Reshaping a nanobody against a Denvervirus thioredoxin-like protein

The starting design is a nanobody that meets its target, a thioredoxin-like protein from Denvervirus, with all three CDR loops. No experimental measurements enter here: the structures and the effects on binding are all computational predictions.

Target sequence, possibly one domain of the protein: MKVIVYSRNKCMQCKMMKNFFNGLKIPFQEVNVDEDEVGMNELKMLGFQSVPVTHIVNEEGHHWIKGFAPHKVKDAMKL

Starting nanobody: QVQLQESGGGLVQAGGSLRLSCAASGGTSSILYMGWFRQAPGKEREFVAASHSVIDSTYYADSVRGRFTISRDNAKNTVYLEMNSLKPEDTAVYYCAASEFGGFFGLPPGRYAFWGQGTQVTVSS

The predicted pose of the binder on its target:
Amino acid sequence: MKVIVYSRNKCMQCKMMKNFFNGLKIPFQEVNVDEDEVGMNELKMLGFQSVPVTHIVNEEGHHWIKGFAPHKVKDAMKL
Amino acid sequence: QVQLQESGGGLVQAGGSLRLSCAASGGTSSILYMGWFRQAPGKEREFVAASHSVIDSTYYADSVRGRFTISRDNAKNTVYLEMNSLKPEDTAVYYCAASEFGGFFGLPPGRYAFWGQGTQVTVSS
């Protein structure tokens, strides 16, 4: 299981999503698109125009979840 | 562990072409980037090209842009480097590498945790 949170500076929903993972003690990579041009291009190529986006890699494959959506994230993680 | 196996290196005349292959095996589902680095004698290992494993994003060093093409076959967990218009300056050991990180792919070795053994490419004048 791999978790990546795409974020940017001054983003309340990004902070909320990170706090959700930190509260559950779930490790994740943060990709700050204000500092990471490659990360920004990843979101653009996937058709996302805003952050947060949570990328989950599990046995079923790749899942991208837009916005602050802890219920959808838990479903993708089978929690 | 992820294992990477390169093939396709060799000796070629300047202006010629080679195609390198890198097959990944063992726990590959979390690989987000696969690509190529090279190291010439007496020089630092340098980035050549990388491909995202899921989306259609590719990146090239300026020195190879327009001459080299990276592509992938996800069913085989394999990436290819088609090298055209080869120059003597392209002579190096070419390494396949893989990263489980999103975003920056050329950062310190921790971003590319898996490496092949390398394949020699020699371009004669």
């Amino acid at each position: 299981m791999k978790v990546i949170v795409y974020s940017r500076n001054k983003c309340m929903q990004c902070k909320m999503m990170k706090n959700f993972f930190n509260g559950l003690k779930i490790p994740f990579q943060e990709v700050n698109v204000d500092e990471d041009e490659v990360g920004m291009n990843e979101l653009k190529m996937l058709g996302f125009q805003s952050v947060p986006v949570t990328h989950i890699v599990n046995e079923e494959g790749h899942h991208w979840i837009k916005g602050f959506a802890p219920h959808k994230v838990k479903d993708a993680m089978k929690l | 562990q992820v294992q990477l196996q390169e093939s396709g290196g060799g000796l070629v005349q300047a202006g010629g072409s080679l195609r390198l292959s890198c097959a990944a095996s063992g726990g590959t589902s979390s690989i987000l980037y696969m690509g190529w680095f090279r190291q010439a004698p007496g020089k630092e290992r340098e980035f050549v090209a990388a491909s995202h494993s899921v989306i259609d994003s590719t990146y090239y060093a300026d020195s190879v842009r327009g001459r080299f093409t990276i592509s992938r076959d996800n069913a085989k967990n394999t990436v290819y480097l088609e090298m055209n218009s080869l120059k003597p300056e392209d002579t190096a050991v070419y390494y396949c590498a893989a990263s489980e990180f999103g975003g920056f792919f050329g950062l310190p070795p921790g971003r590319y945790a898996f490496w092949g053994q390398g394949t020699q490419v020699t371009v004669s004048s």

Numbering runs sequentially along each chain. The nanobody's Tyr33, His52, Ile55, Ser57 and Tyr59 gather on a target helix carrying Val38, Asn41, Glu42, Met45 and Leu46. Its Leu32 and Val54 rest on target strands at His55, His62 and Trp64. CDR3 offers backbone hydrogen bonds to the target's Lys2, Gln29, Asp36 and Glu42. Each candidate is made from, and compared with, the best design so far, called the parent.

1. What happens when CDR3 takes Gly102→Arg and Phe104→Lys? The candidate is a far poorer predicted binder. The original residues make backbone hydrogen bonds to the target's Gln29 and Asp36, and now no reliable pose emerges. Positive charges might seem suited to this acidic patch, but long side chains may not fit where the backbone lies so close.

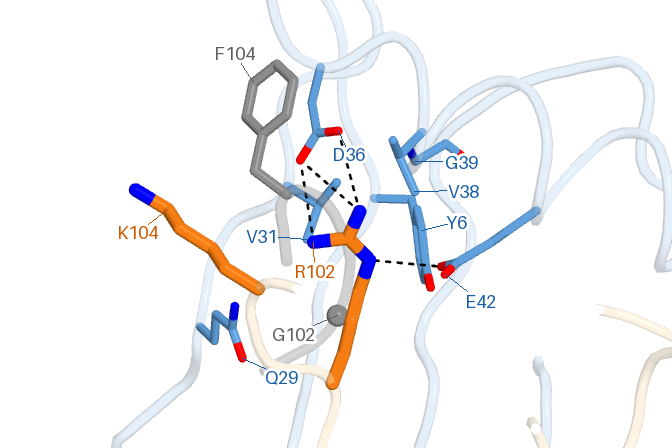
Gly102→Arg and Phe104→Lys near target Gln29 and Asp36, with old side chains gray, new ones orange and target residues blue. Throughout, dashed lines are the polar contacts of just the one model drawn; a bond that most other predictions lack is treated as absent in the text.

2. How do Ile55→Tyr and Gly102→Ser fare? They are expected to reduce affinity sharply. Ile55, in CDR2, lies against the target's Glu42, Met45 and Leu46, a largely greasy spot that may suit a compact side chain. The candidate cannot be placed with confidence, and either substitution could be responsible.

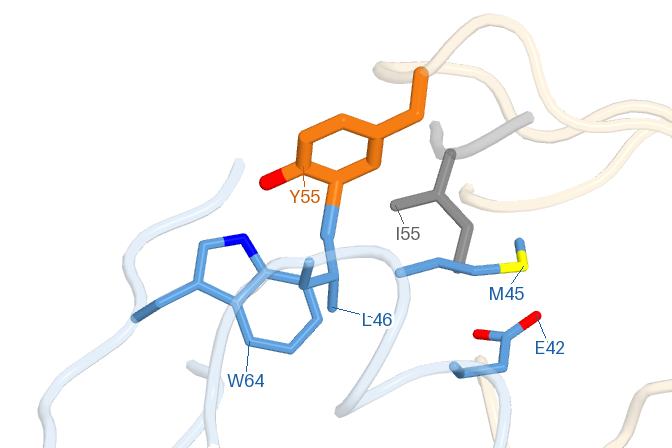
Ile55→Tyr beside target Glu42, Met45, Leu46 and Trp64.

3. And Ser29→Arg in CDR1, with Gly102→Pro? This pair comes out behind in the prediction. Like the serine, Arg29 only grazes the target. Pro102 gains packing on the target's Ile4 and Val31 but loses the backbone hydrogen bond to Gln29. Proline has no amide hydrogen to donate, and the trade may be a poor one.

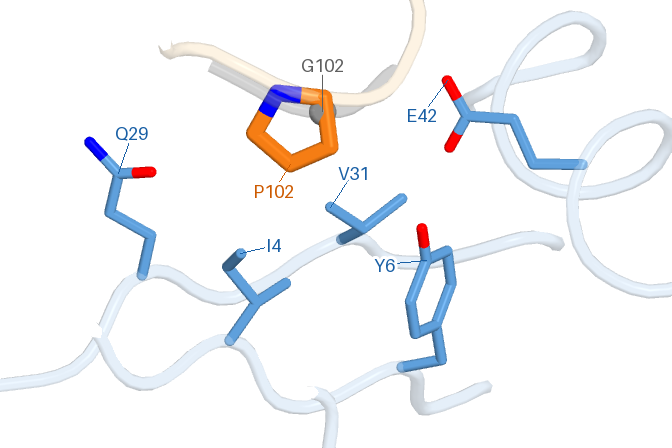
Gly102→Pro near target Ile4, Gln29 and Val31.

4. What follows from Leu32→Pro and Tyr59→Ser? The candidate scores far below the parent, and its placement is uncertain. Leu32 rests on the target's His55, while Tyr59 covers the target's Val38 and hydrogen-bonds to Asn41. Serine is probably too short for those jobs, and proline may bend CDR1.

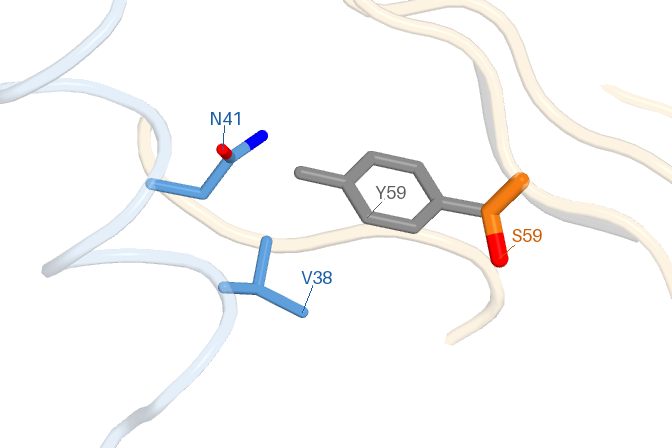
Tyr59→Ser, overlaid on the parent's pose, with target Val38 and Asn41.

5. Where do Tyr59→Phe, Phe101→Gln and Gly103→Ile lead? To a much poorer predicted binder, without a dependable pose. They remove the hydroxyl that meets the target's Asn41 and the ring that lies on its Gln29. They also put a branched side chain where Gly103 brings the backbone up to target Glu42, which could crowd that hydrogen bond.

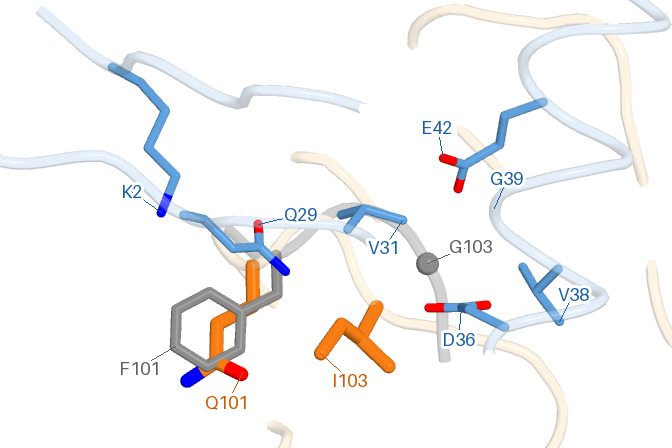
Gly103→Ile and Phe101→Gln, overlaid on the parent's pose, near target Gln29 and Glu42.

6. What about Ser29→Ile, Ser30→Arg and Gly102→Lys? The prediction puts them far behind and settles on no clear arrangement. Both serines merely brush the target around Val57, so they have little contact to lose. Suspicion falls on a long side chain at 102, beside target Gln29, though it is not tested alone.

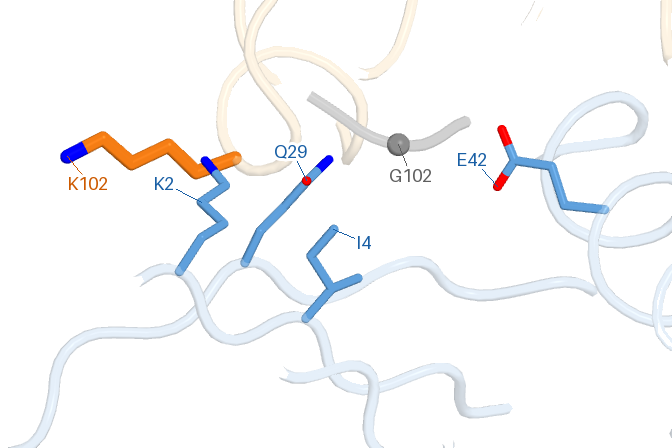
Gly102→Lys, overlaid on the parent's pose, near target Ile4 and Gln29.

7. How does CDR3 respond to Phe101→Tyr and Gly103→Asn? Predicted affinity falls steeply, leaving no trustworthy pose. The first only adds a hydroxyl to the ring on the target's Gln29. The second replaces glycine, whose small size and flexibility may be what lets the backbone reach target Glu42.

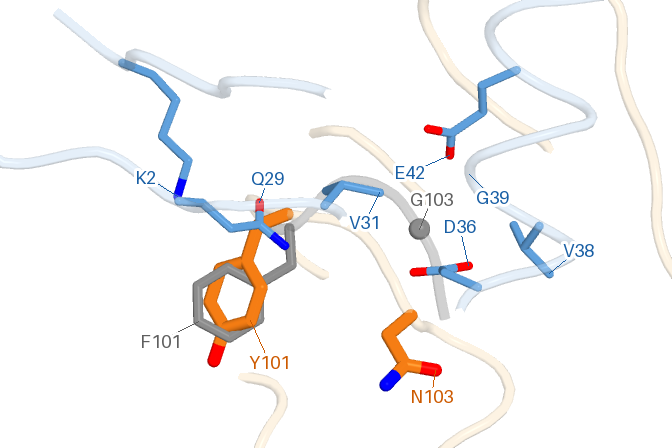
Phe101→Tyr and Gly103→Asn, overlaid on the parent's pose, near target Gln29 and Glu42.

8. What do Ile55→Phe, Asp56→Tyr and Glu100→Asp bring? The candidate scores well below the parent. Phe55 keeps the isoleucine's contacts and adds the target's Trp64, position 56 still skims target Met45, and Asp100 retains the backbone bond to target Lys2. Elsewhere, however, Leu32 leaves target His55 and Ser57 loses its bond to target Asn41. The added bulk may push neighbors out of position.

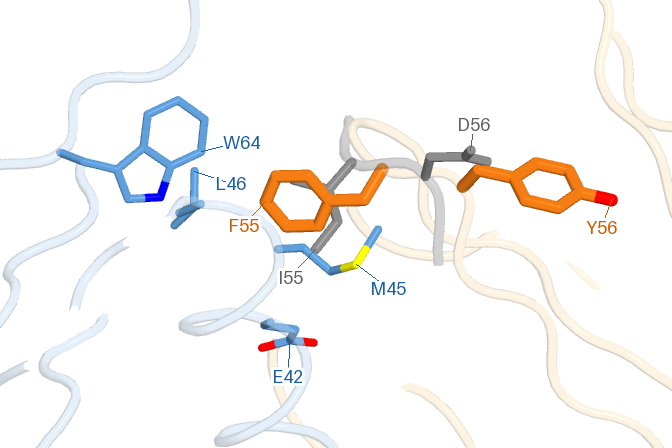
Ile55→Phe and Asp56→Tyr near target Glu42, Met45, Leu46 and Trp64.

9. Suppose we make Leu32→Ser, Tyr33→Asn and Phe104→Leu? A large drop in affinity is expected, and the docking becomes uncertain. All three side chains shrink, plausibly withdrawing packing from the target's His55, Glu42 and Asp36 at once. Tyr33's hydrogen bond to that glutamate is also at stake.

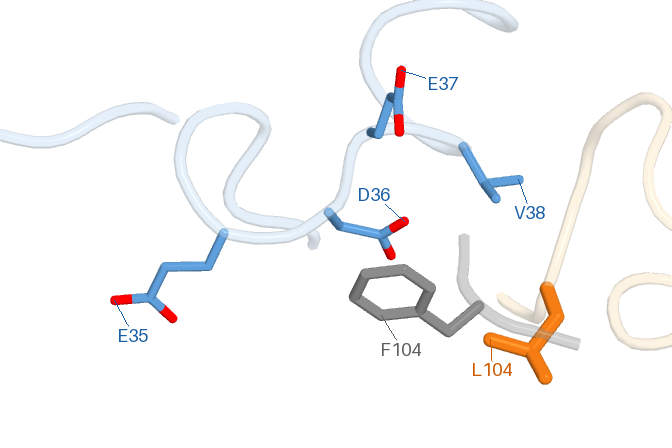
Phe104→Leu near target Asp36 and Val38.

10. What comes of Phe101→Leu, Gly102→Ala and Phe104→Thr? They are expected to enhance affinity, and the candidate becomes the parent. Leu101 still lies on the target's Gln29. Ala102 keeps the backbone bond there and adds packing on target Ile4. Thr104 keeps its backbone bond to target Asp36, adds another hydrogen bond to it, and touches target Val38. A hydroxyl is a natural partner for a carboxylate, though the three substitutions share the credit.

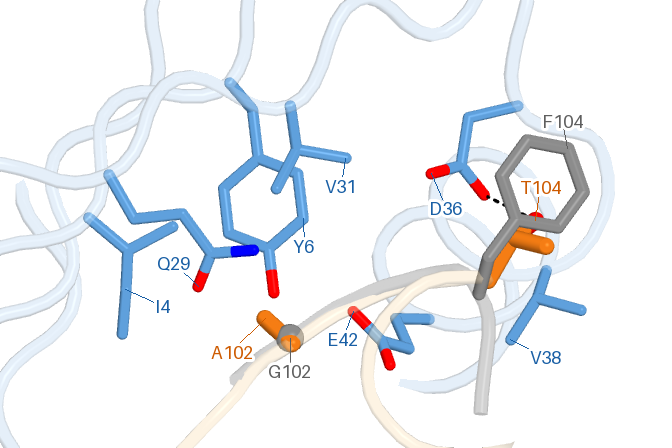
Gly102→Ala and Phe104→Thr with target Ile4, Gln29, Asp36 and Val38.

11. How do Val54→Leu, Ala102→Asn and Gly103→Tyr compare? They come out far behind, with no convincing pose. Val54 sits on the target's His62 and Trp64, and leucine is a modest enlargement. The other two add bulk where the backbone bonds to target Gln29 and Glu42, which seems the likelier trouble.

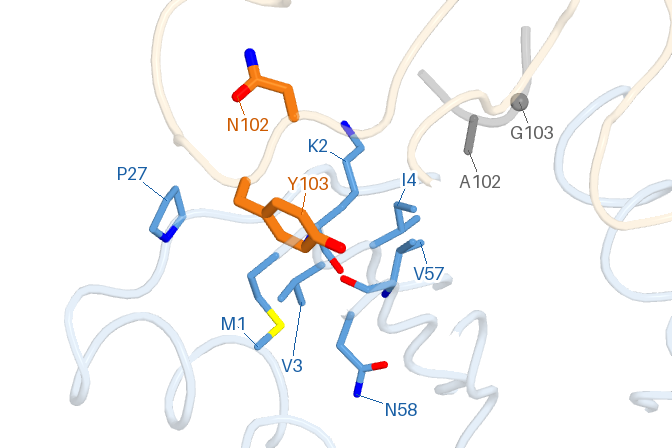
Ala102→Asn and Gly103→Tyr, overlaid on the parent's pose, with target Lys2, Ile4 and Val57.

12. What if CDR1 receives Ser30→Asn, Leu32→Arg and Tyr33→Thr? The result is a far poorer predicted binder whose position is unresolved. Ser30 has little contact to give up. But a charge replaces the leucine on the target's His55, and threonine probably cannot reach target Glu42 as tyrosine does.

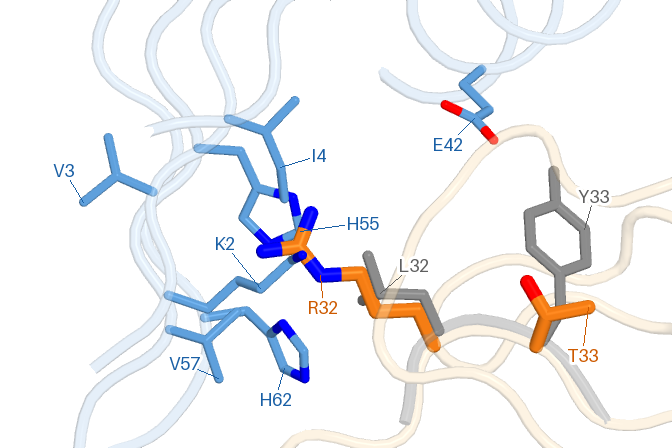
Leu32→Arg and Tyr33→Thr, overlaid on the parent's pose, near target Glu42 and His55.

13. And Val54→Leu with Phe105→Ala? This candidate scores above the parent and replaces it. Leu54 stays on the target's His62 and Trp64, perhaps filling the space better, while position 105 remains marginal. The nanobody's Ser29 also gains a backbone hydrogen bond to target His62. Leu54 is evidently tolerated, which points to its companions in candidate 11.

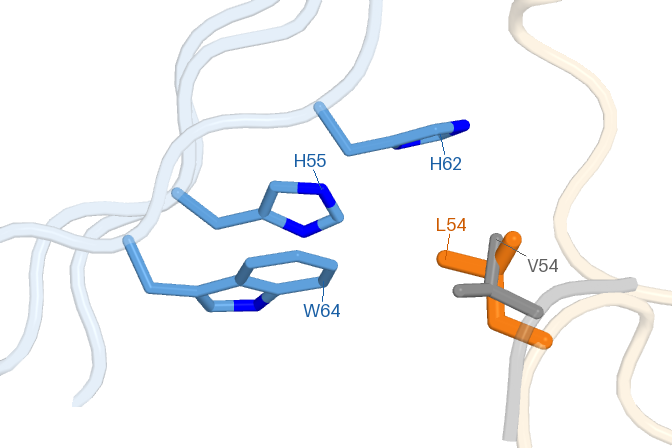
Val54→Leu with target His55, His62 and Trp64.

14. What is the effect of Ser29→Leu and Pro109→Leu? The pair comes out ahead in the prediction and is carried forward. Leu29 keeps the backbone bond to the target's His62 and now nestles against its Val57, Glu59 and Gly61. Position 109 makes no lasting contact either way, so the new packing is the more visible explanation.

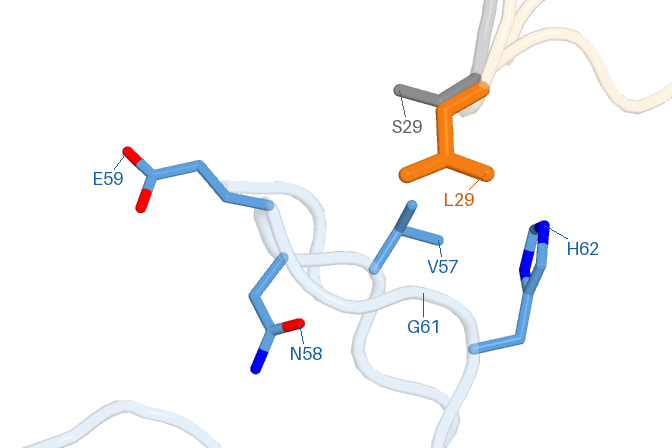
Ser29→Leu with target Val57, Glu59, Gly61 and His62.

15. What happens when CDR2 takes Ser53→Ala and Ser57→Ala? Predicted affinity is about unchanged, and the parent stays. Position 53 has no stable contact before or after. Ala57 gives up the hydrogen bond to the target's Asn41 and only brushes that residue and Met45, suggesting the bond contributes little.

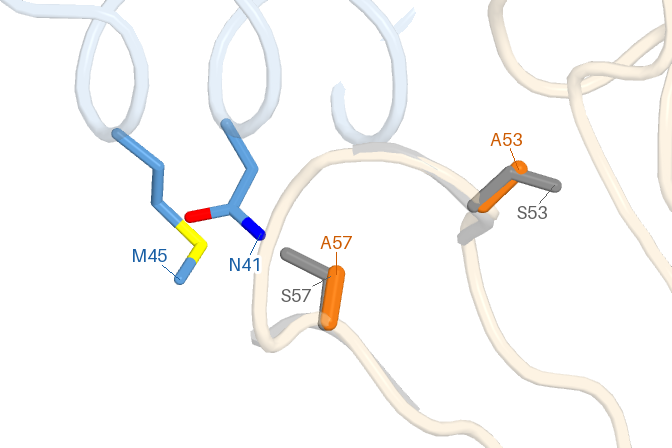
Ser57→Ala and Ser53→Ala with target Asn41 and Met45.

16. How about Tyr33→Ser, Ile55→Leu and Asp56→Ala? They score far below the parent, and no pose is credible. Asp56 hardly meets the target, but Tyr33 and Ile55 both press on its Glu42. Losing the ring while reshaping the aliphatic side chain may loosen the hold on the helix.

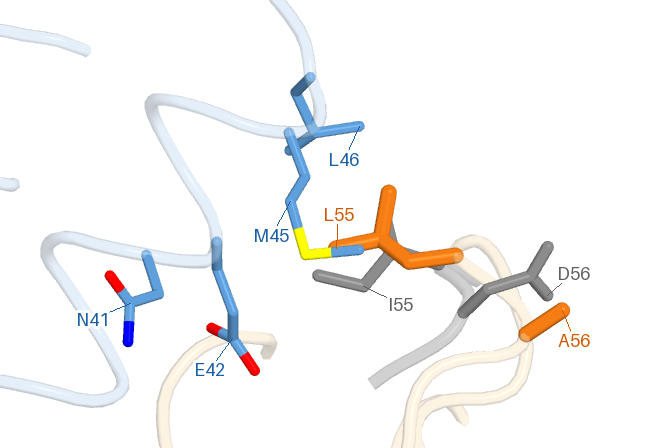
Ile55→Leu and Asp56→Ala near target Glu42, Met45 and Leu46.

17. What does Ser57→Ala do alongside Pro108→Arg and Arg111→Gly? This is a better predicted binder, and all three are kept. The bond to the target's Asn41 goes again, Thr104 slips off target Val38, and neither 108 nor 111 holds a persistent contact. The contacts do not explain the gain.

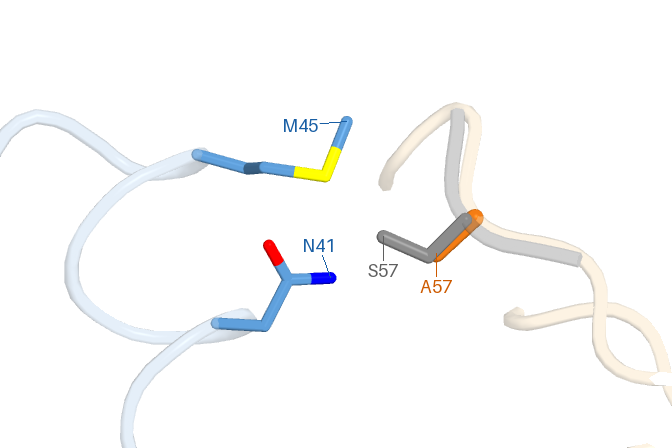
Ser57→Ala with target Asn41 and Met45.

18. Where do Tyr33→Trp, Tyr59→Phe and Thr104→Ser leave us? Roughly level in the prediction, so the parent is retained. Trp33 trades the target's Glu42 for its Val38, while the nanobody's His52 picks up a hydrogen bond to the glutamate. Phe59 stays on target Val38 but loses target Asn41. Ser104 keeps both bonds to target Asp36 and also touches Val38. Gains and losses may cancel.

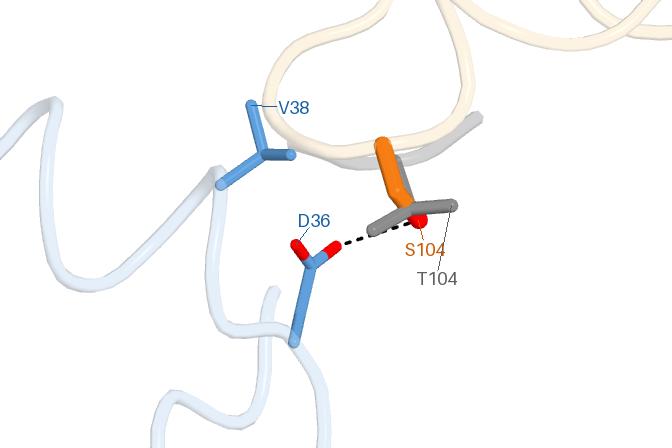
Thr104→Ser with target Asp36 and Val38.

19. And Tyr33→Lys with Tyr59→Thr? They are expected to reduce affinity greatly. Neither new residue stays in contact, whereas the tyrosines engage the target's Glu42, Val38 and Asn41. Lysine forms no lasting salt bridge with the glutamate, and the contrast with candidate 18 suggests that aromatic bulk matters here.

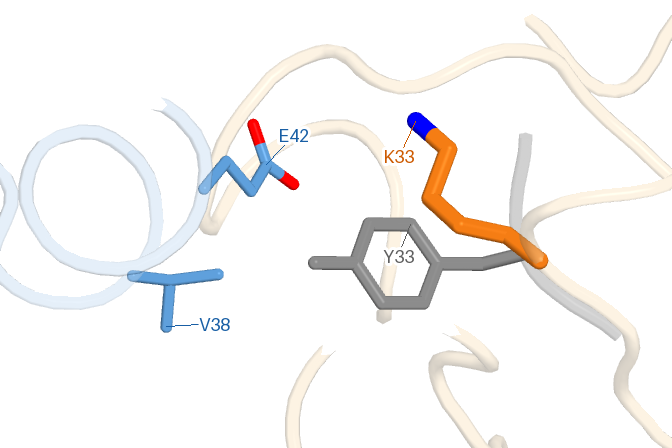
Tyr33→Lys with target Val38 and Glu42.

The best design overall is candidate 17, which accumulates the substitutions of candidates 10, 13, 14 and 17. It is a far better predicted binder than the start, and its modelled interface is confident.

Final nanobody: QVQLQESGGGLVQAGGSLRLSCAASGGTLSILYMGWFRQAPGKEREFVAASHSLIDATYYADSVRGRFTISRDNAKNTVYLEMNSLKPEDTAVYYCAASELAGTAGLRLGGYAFWGQGTQVTVSS

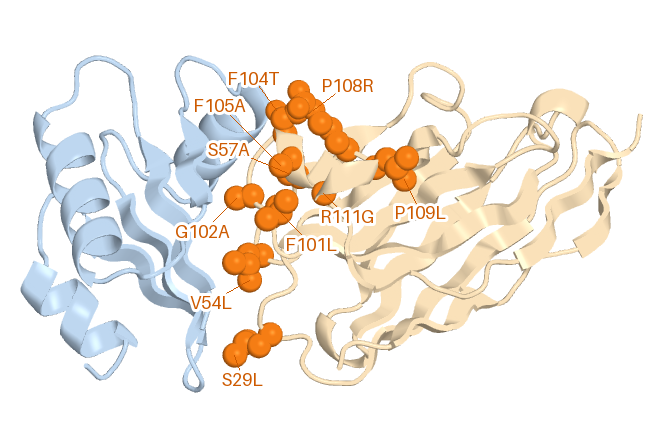
The final complex, with the target pale blue, the binder pale orange and side chains that differ from the start as orange spheres.

So what does this target want? Since every candidate combines substitutions, the preferences are inferences. On the target's helix, the predictions favor aromatic residues at nanobody positions 33 and 59, with His52 and Ile55 against target Glu42 and Leu107 on target Val38. On the target's strands, they favor leucines at nanobody positions 29, 32 and 54, covering its Val57, His55, His62 and Trp64.

In CDR3, they favor a backbone free to hydrogen-bond to the target's Lys2, Gln29, Glu42 and Asp36, with leucine at 101, alanine at 102, glycine at 103 and a small hydroxyl side chain at 104. They disfavor proline or anything larger than alanine at 102, any of the replacements tried at 32, 55 or 103, and loss of the rings at 33 and 59.